# Shaping a nanobody against an Alkalimonas HPt protein

The target is an HPt (histidine-containing phosphotransfer) domain-containing protein from Alkalimonas.

Target sequence: MTESFESSIHGMPVLDLQVLQSFYGELTEEEITMILQRFYQEAGAYHQRLSQALAMQNVLDIIQMAHKLKSMAAITGAQQYSTLCIQIERRMREDAFDELDHLASYLSLMWQQLEQCIQARTSQKGQA

Starting nanobody, numbered sequentially along the chain: EVQLVESGGGLVQPGGSLRLSCAASGSIFNVILTAWYRQAPGKGRELVAGIFAILGPDYADSVKGRFTISRDNAKNTLYLQMNSLRPEDTAVYYCAFRVRSGDGFKAKEYWGQGTLVTVSS

All structures and binding outcomes here are predictions, with no experimental measurements behind them.

## Trial 1: F52E

With F52E introduced in CDR2, the binder's predicted affinity falls. F52 lies against target Y24, M34 and I35, whereas the glutamate variant cannot be placed reliably. Burying a charge in this hydrophobic patch is probably costly. The starting design remains the template, the best design so far.

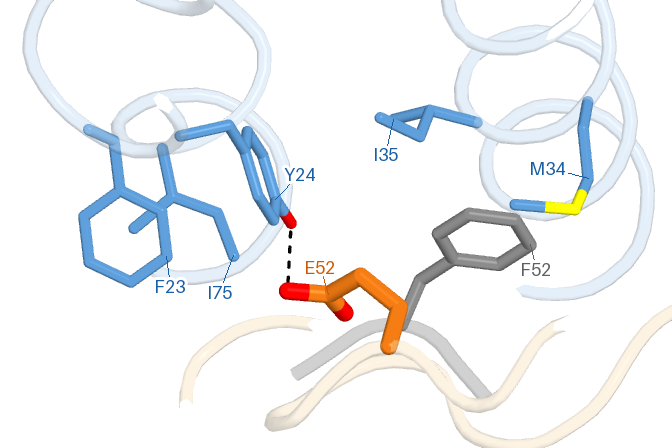
F52E near target F23, Y24, M34, I35 and I75, with the old side chain gray, the new one orange and target residues blue. The close-ups each come from a single predicted structure, whose polar contacts are dashed; only those that persist from model to model count as bonds in the text.

## Trial 2: G56Y

If G56Y in CDR2 is tested, it should come out behind the template. G56 only grazes target R38, and with tyrosine no dependable binding geometry emerges. The loop may need glycine's small size or backbone freedom, and G56 stays.

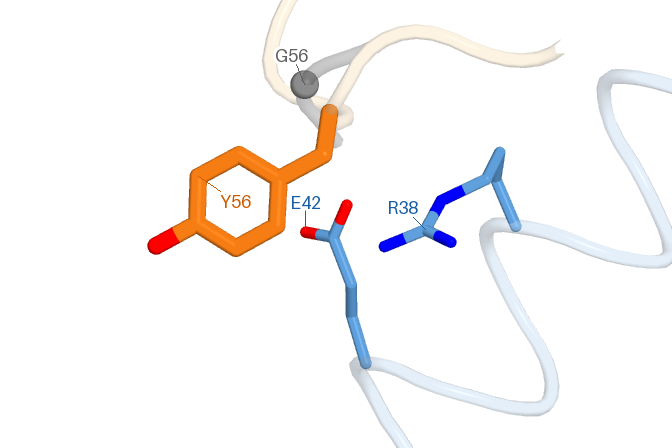
G56Y near target R38 and E42.

## Trial 3: A107V

The predicted binding outlook for A107V in CDR3 is positive. Alanine scarcely reaches target Y24 and G25, while valine rests against both. Its extra methyl groups plausibly fill space where the target helix gives way to a loop. A107V joins the template.

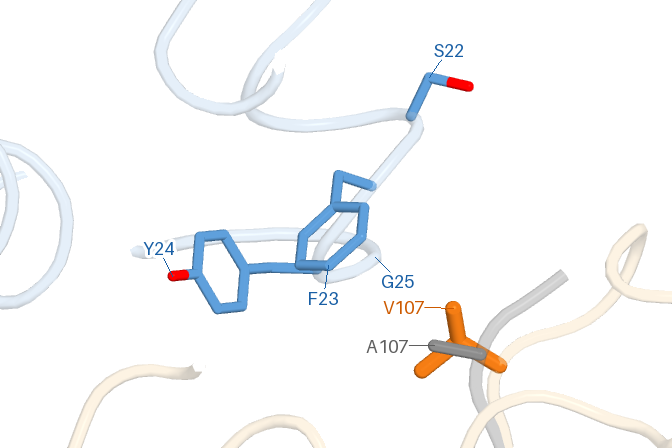
A107V beside target S22, F23, Y24 and G25.

## Trial 4: R98Q

R98Q in the binder's CDR3 is expected to lower affinity sharply. R98 hydrogen-bonds to the backbone of target Y24 and E26 and forms a salt bridge with target E31. Glutamine can donate hydrogen bonds, but it is shorter and neutral, so it probably cannot span this network. The variant has no reliable placement and is dropped.

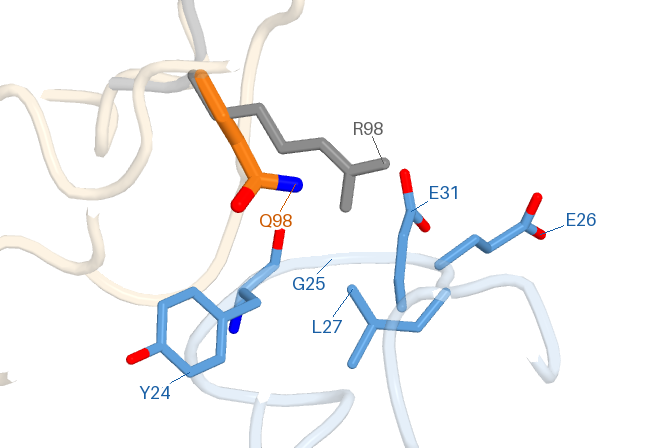
R98Q, laid onto the earlier design's pose, with target Y24, G25, E26, L27 and E31.

## Trial 5: R98T

For the binder carrying R98T, predicted association is strongly disfavored relative to the template. Again the bound arrangement is uncertain. Threonine is polar but shorter still, and likely misses both the target backbone and the carboxylate that arginine reaches. R98 stays.

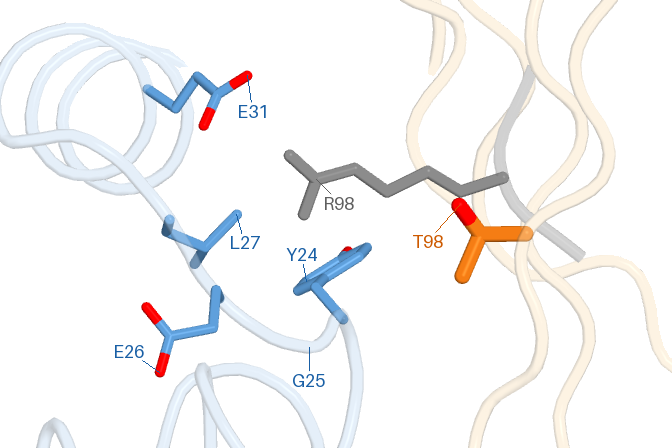
R98T with target Y24, G25, E26, L27 and E31.

## Trial 6: I54V

With I54V introduced in CDR2, computed affinity drops. Isoleucine contacts target S71, M72 and I75, but valine keeps only I75. Binder L55 also loses target M72, and binder A53 trades its packing against target Y24 for a backbone hydrogen bond. Isoleucine's extra carbon seems to help seat the loop, and the template keeps it.

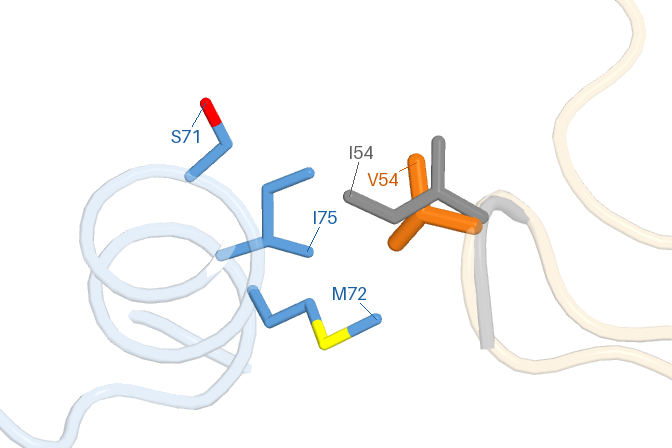
I54V beside target S71, M72 and I75.

## Trial 7: F52V

If tested, F52V should trail the template. Valine retains target Y24, M34 and I35 and even adds R38. However, binder L33 loses target Y24, and binder A53 loses target F23 and Y24. The phenyl ring may help position these neighbors, a reason to look beyond the mutated residue. F52 stays.

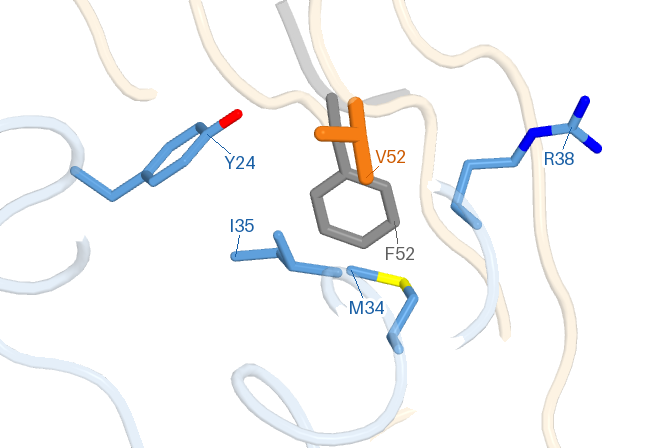
F52V with target Y24, M34, I35 and R38.

## Trial 8: F52W

The predicted binding outlook for F52W is strongly negative. Tryptophan keeps target Y24 and I35 but exchanges M34 for E31. Binder L33 loses target Y24, and framework L47 loses target E31. The larger ring probably pushes the partners out of register, outweighing any relief as binder E46 parts from the similarly charged target E30. The mutation is discarded.

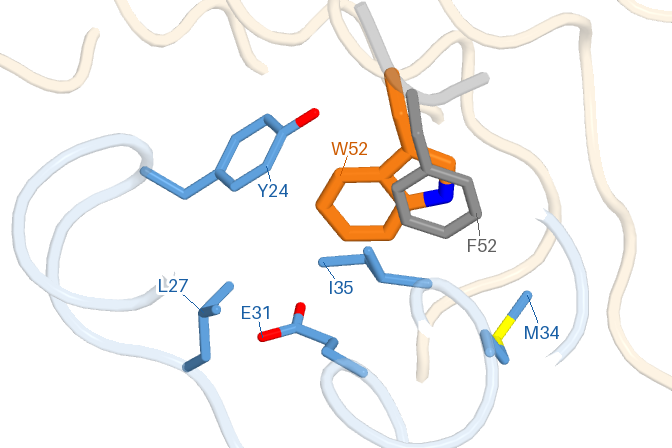
F52W with target Y24, L27, E31, M34 and I35.

## Trial 9: A53V

A53V in CDR2 is expected to lower affinity. Alanine fits against target F23 and Y24, while valine meets only F23, and binder L33 also loses target Y24. The substitution that helps at position 107 appears to crowd this site, so A53 remains.

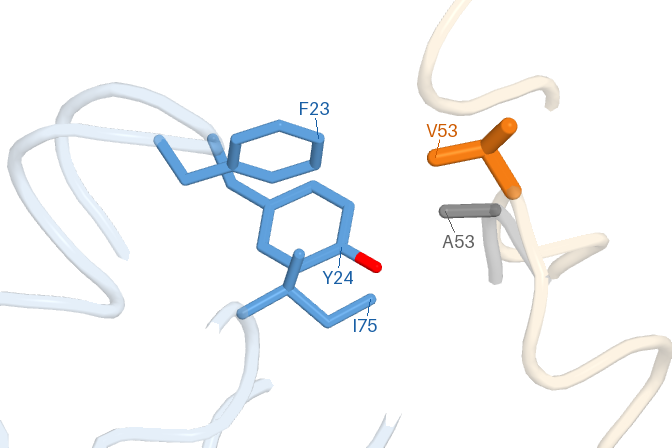
A53V near target F23, Y24 and I75.

## Trial 10: D58Y

For the binder carrying D58Y in CDR2, modelled association is much less favorable than the template's. D58 sits against target M34 and R38, and the tyrosine variant yields no trustworthy complex. Added bulk or the loss of negative charge near target R38 could be responsible. D58 is retained.

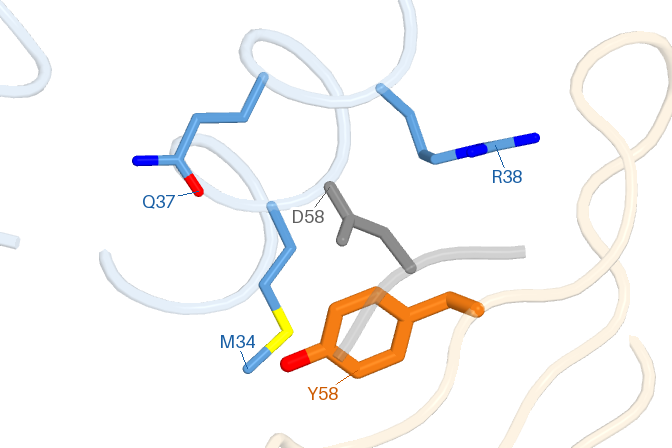
D58Y beside target M34, Q37 and R38.

## Trial 11: L55Y

With L55Y introduced in CDR2, predicted affinity declines. Leucine nestles against target F39 and M72 and makes a backbone hydrogen bond to target R38. Tyrosine touches target R38, F39 and E42 but gives up M72 and the hydrogen bond. Binder L33, I54 and D58 also lose contacts, suggesting that the ring unsettles the wider fit. L55 stays.

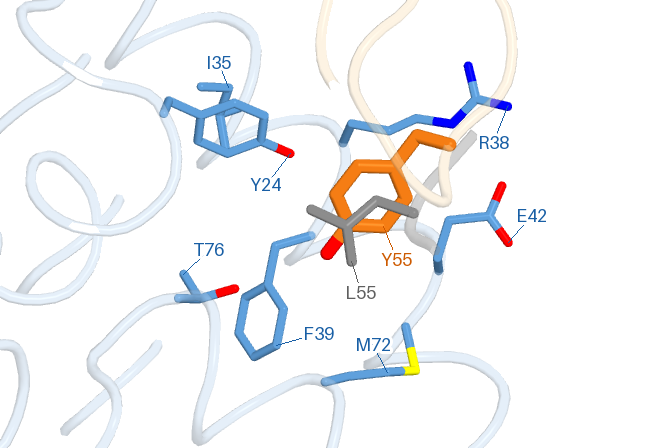
L55Y among target Y24, I35, R38, F39, E42, M72 and T76.

## Trial 12: Y59D

If Y59D in CDR2 is tested, it should come out about level with the template. Either residue merely brushes target M34, which may explain why such different chemistry matters so little. The mutation is not carried forward.

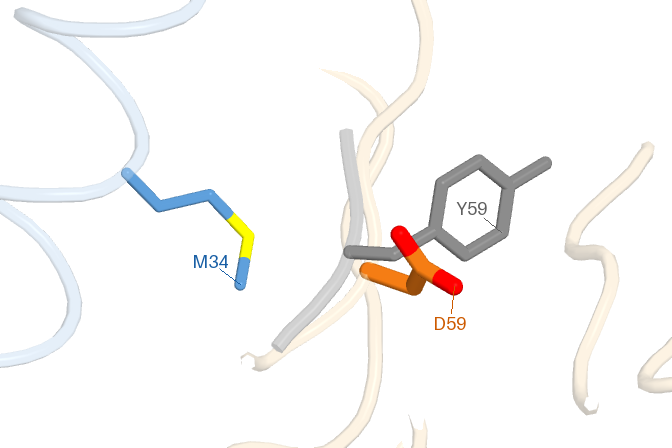
Y59D near target M34.

## Trial 13: I54G

The computed binding outlook for I54G is strongly negative. Glycine loses the contacts with target S71, M72 and I75. Binder L55 leaves target M72, and binder L33 and A53 stop packing against target Y24, although A53 gains a backbone hydrogen bond to it. Together with I54V, this suggests a penalty that grows as the side chain shrinks. I54 stays.

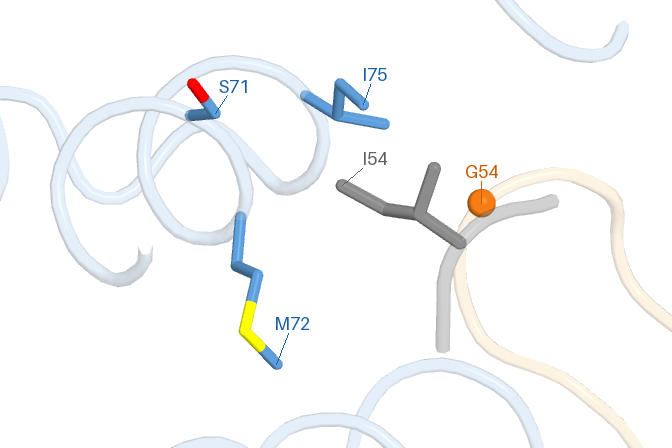
I54G beside target S71, M72 and I75.

## Trial 14: R98G

R98G is expected to reduce affinity greatly. Glycine has no side chain to engage target E31 or the backbone of target Y24 and E26, and no convincing bound structure results. Like glutamine and threonine, it points to a need for arginine's reach and charge. The template is unchanged.

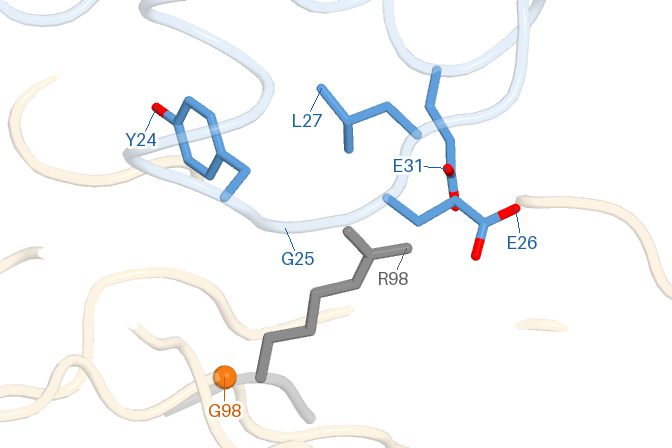
R98G with target Y24, G25, E26, L27 and E31.

## Trial 15: E109K

For the binder carrying E109K in CDR3, predicted association is favored over the template's. Glutamate makes no lasting target contact, while lysine lightly touches target E31, and binder F52 gains packing against target R38. With so little direct contact, the benefit may come from reversing a negative charge near an acidic target residue. E109K joins A107V in the template.

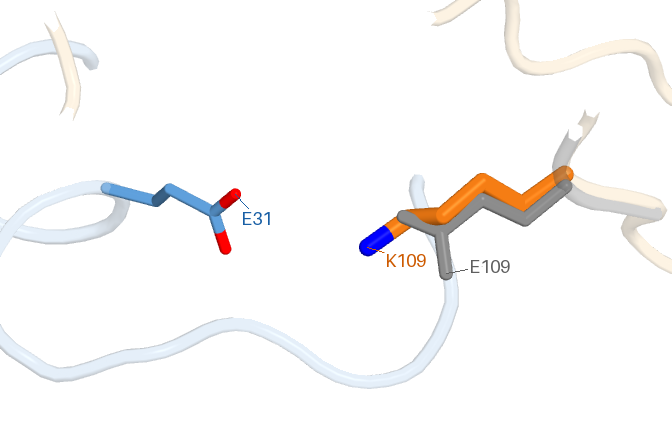
E109K near target E31.

## Trial 16: L33M

With L33M introduced in CDR1, predicted affinity rises. Leucine contacts target Y24, and methionine keeps that contact while extending to target E31. Its longer, flexible chain probably adds packing without crowding. L33M enters the template.

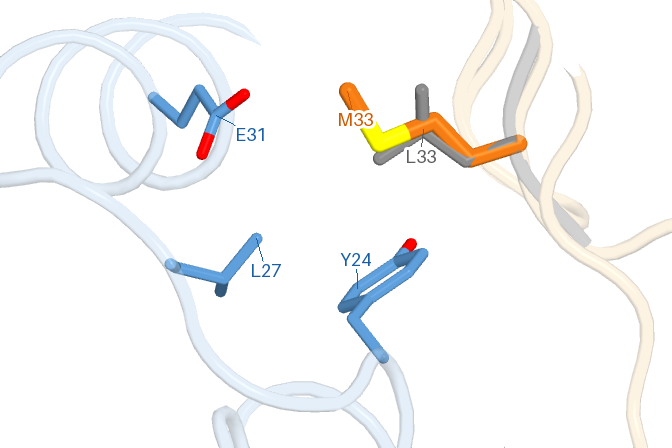
L33M with target Y24, L27 and E31.

## The final design and what the target wants

The best design carries L33M, A107V and E109K. It is predicted to bind far better than the starting nanobody, and its interface is modelled with confidence.

Final sequence: EVQLVESGGGLVQPGGSLRLSCAASGSIFNVIMTAWYRQAPGKGRELVAGIFAILGPDYADSVKGRFTISRDNAKNTLYLQMNSLRPEDTAVYYCAFRVRSGDGFKVKKYWGQGTLVTVSS

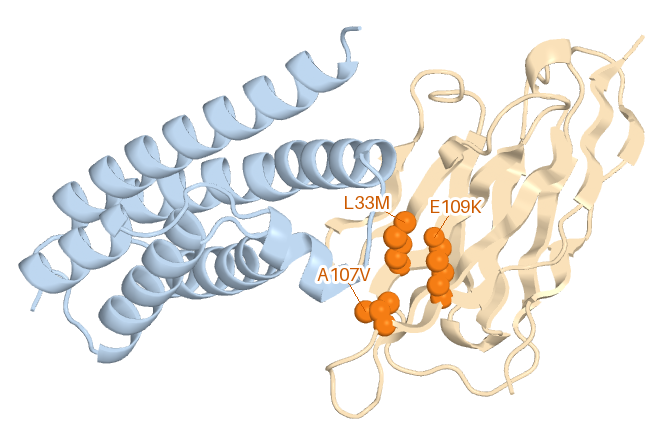
The whole final complex, with the target pale blue, the binder pale orange and the L33M, A107V and E109K side chains as orange spheres.

The predictions favor positive charge around target E31. Binder R98 forms a salt bridge there while gripping the target backbone, and in the final model binder K109 also pairs with that glutamate. Framework Y37 hydrogen-bonds to target E31 and binder R100 to the backbone of target S22 and F23, though neither is tested by mutation.

Against the target's hydrophobic helical surface, the predictions favor a closely sized CDR2: phenylalanine at 52, a small alanine at 53, and aliphatic isoleucine and leucine at 54 and 55, with G56 and D58 left in place. Modest hydrophobic growth is favored near target Y24, through methionine at binder position 33 and valine at 107, while position 59 appears tolerant.

The changes predicted to weaken binding, and so best avoided, are shorter neutral residues at binder position 98, an acidic, smaller or larger side chain at 52, added bulk at 53, trimming at 54, and tyrosine at 55, 56 or 58.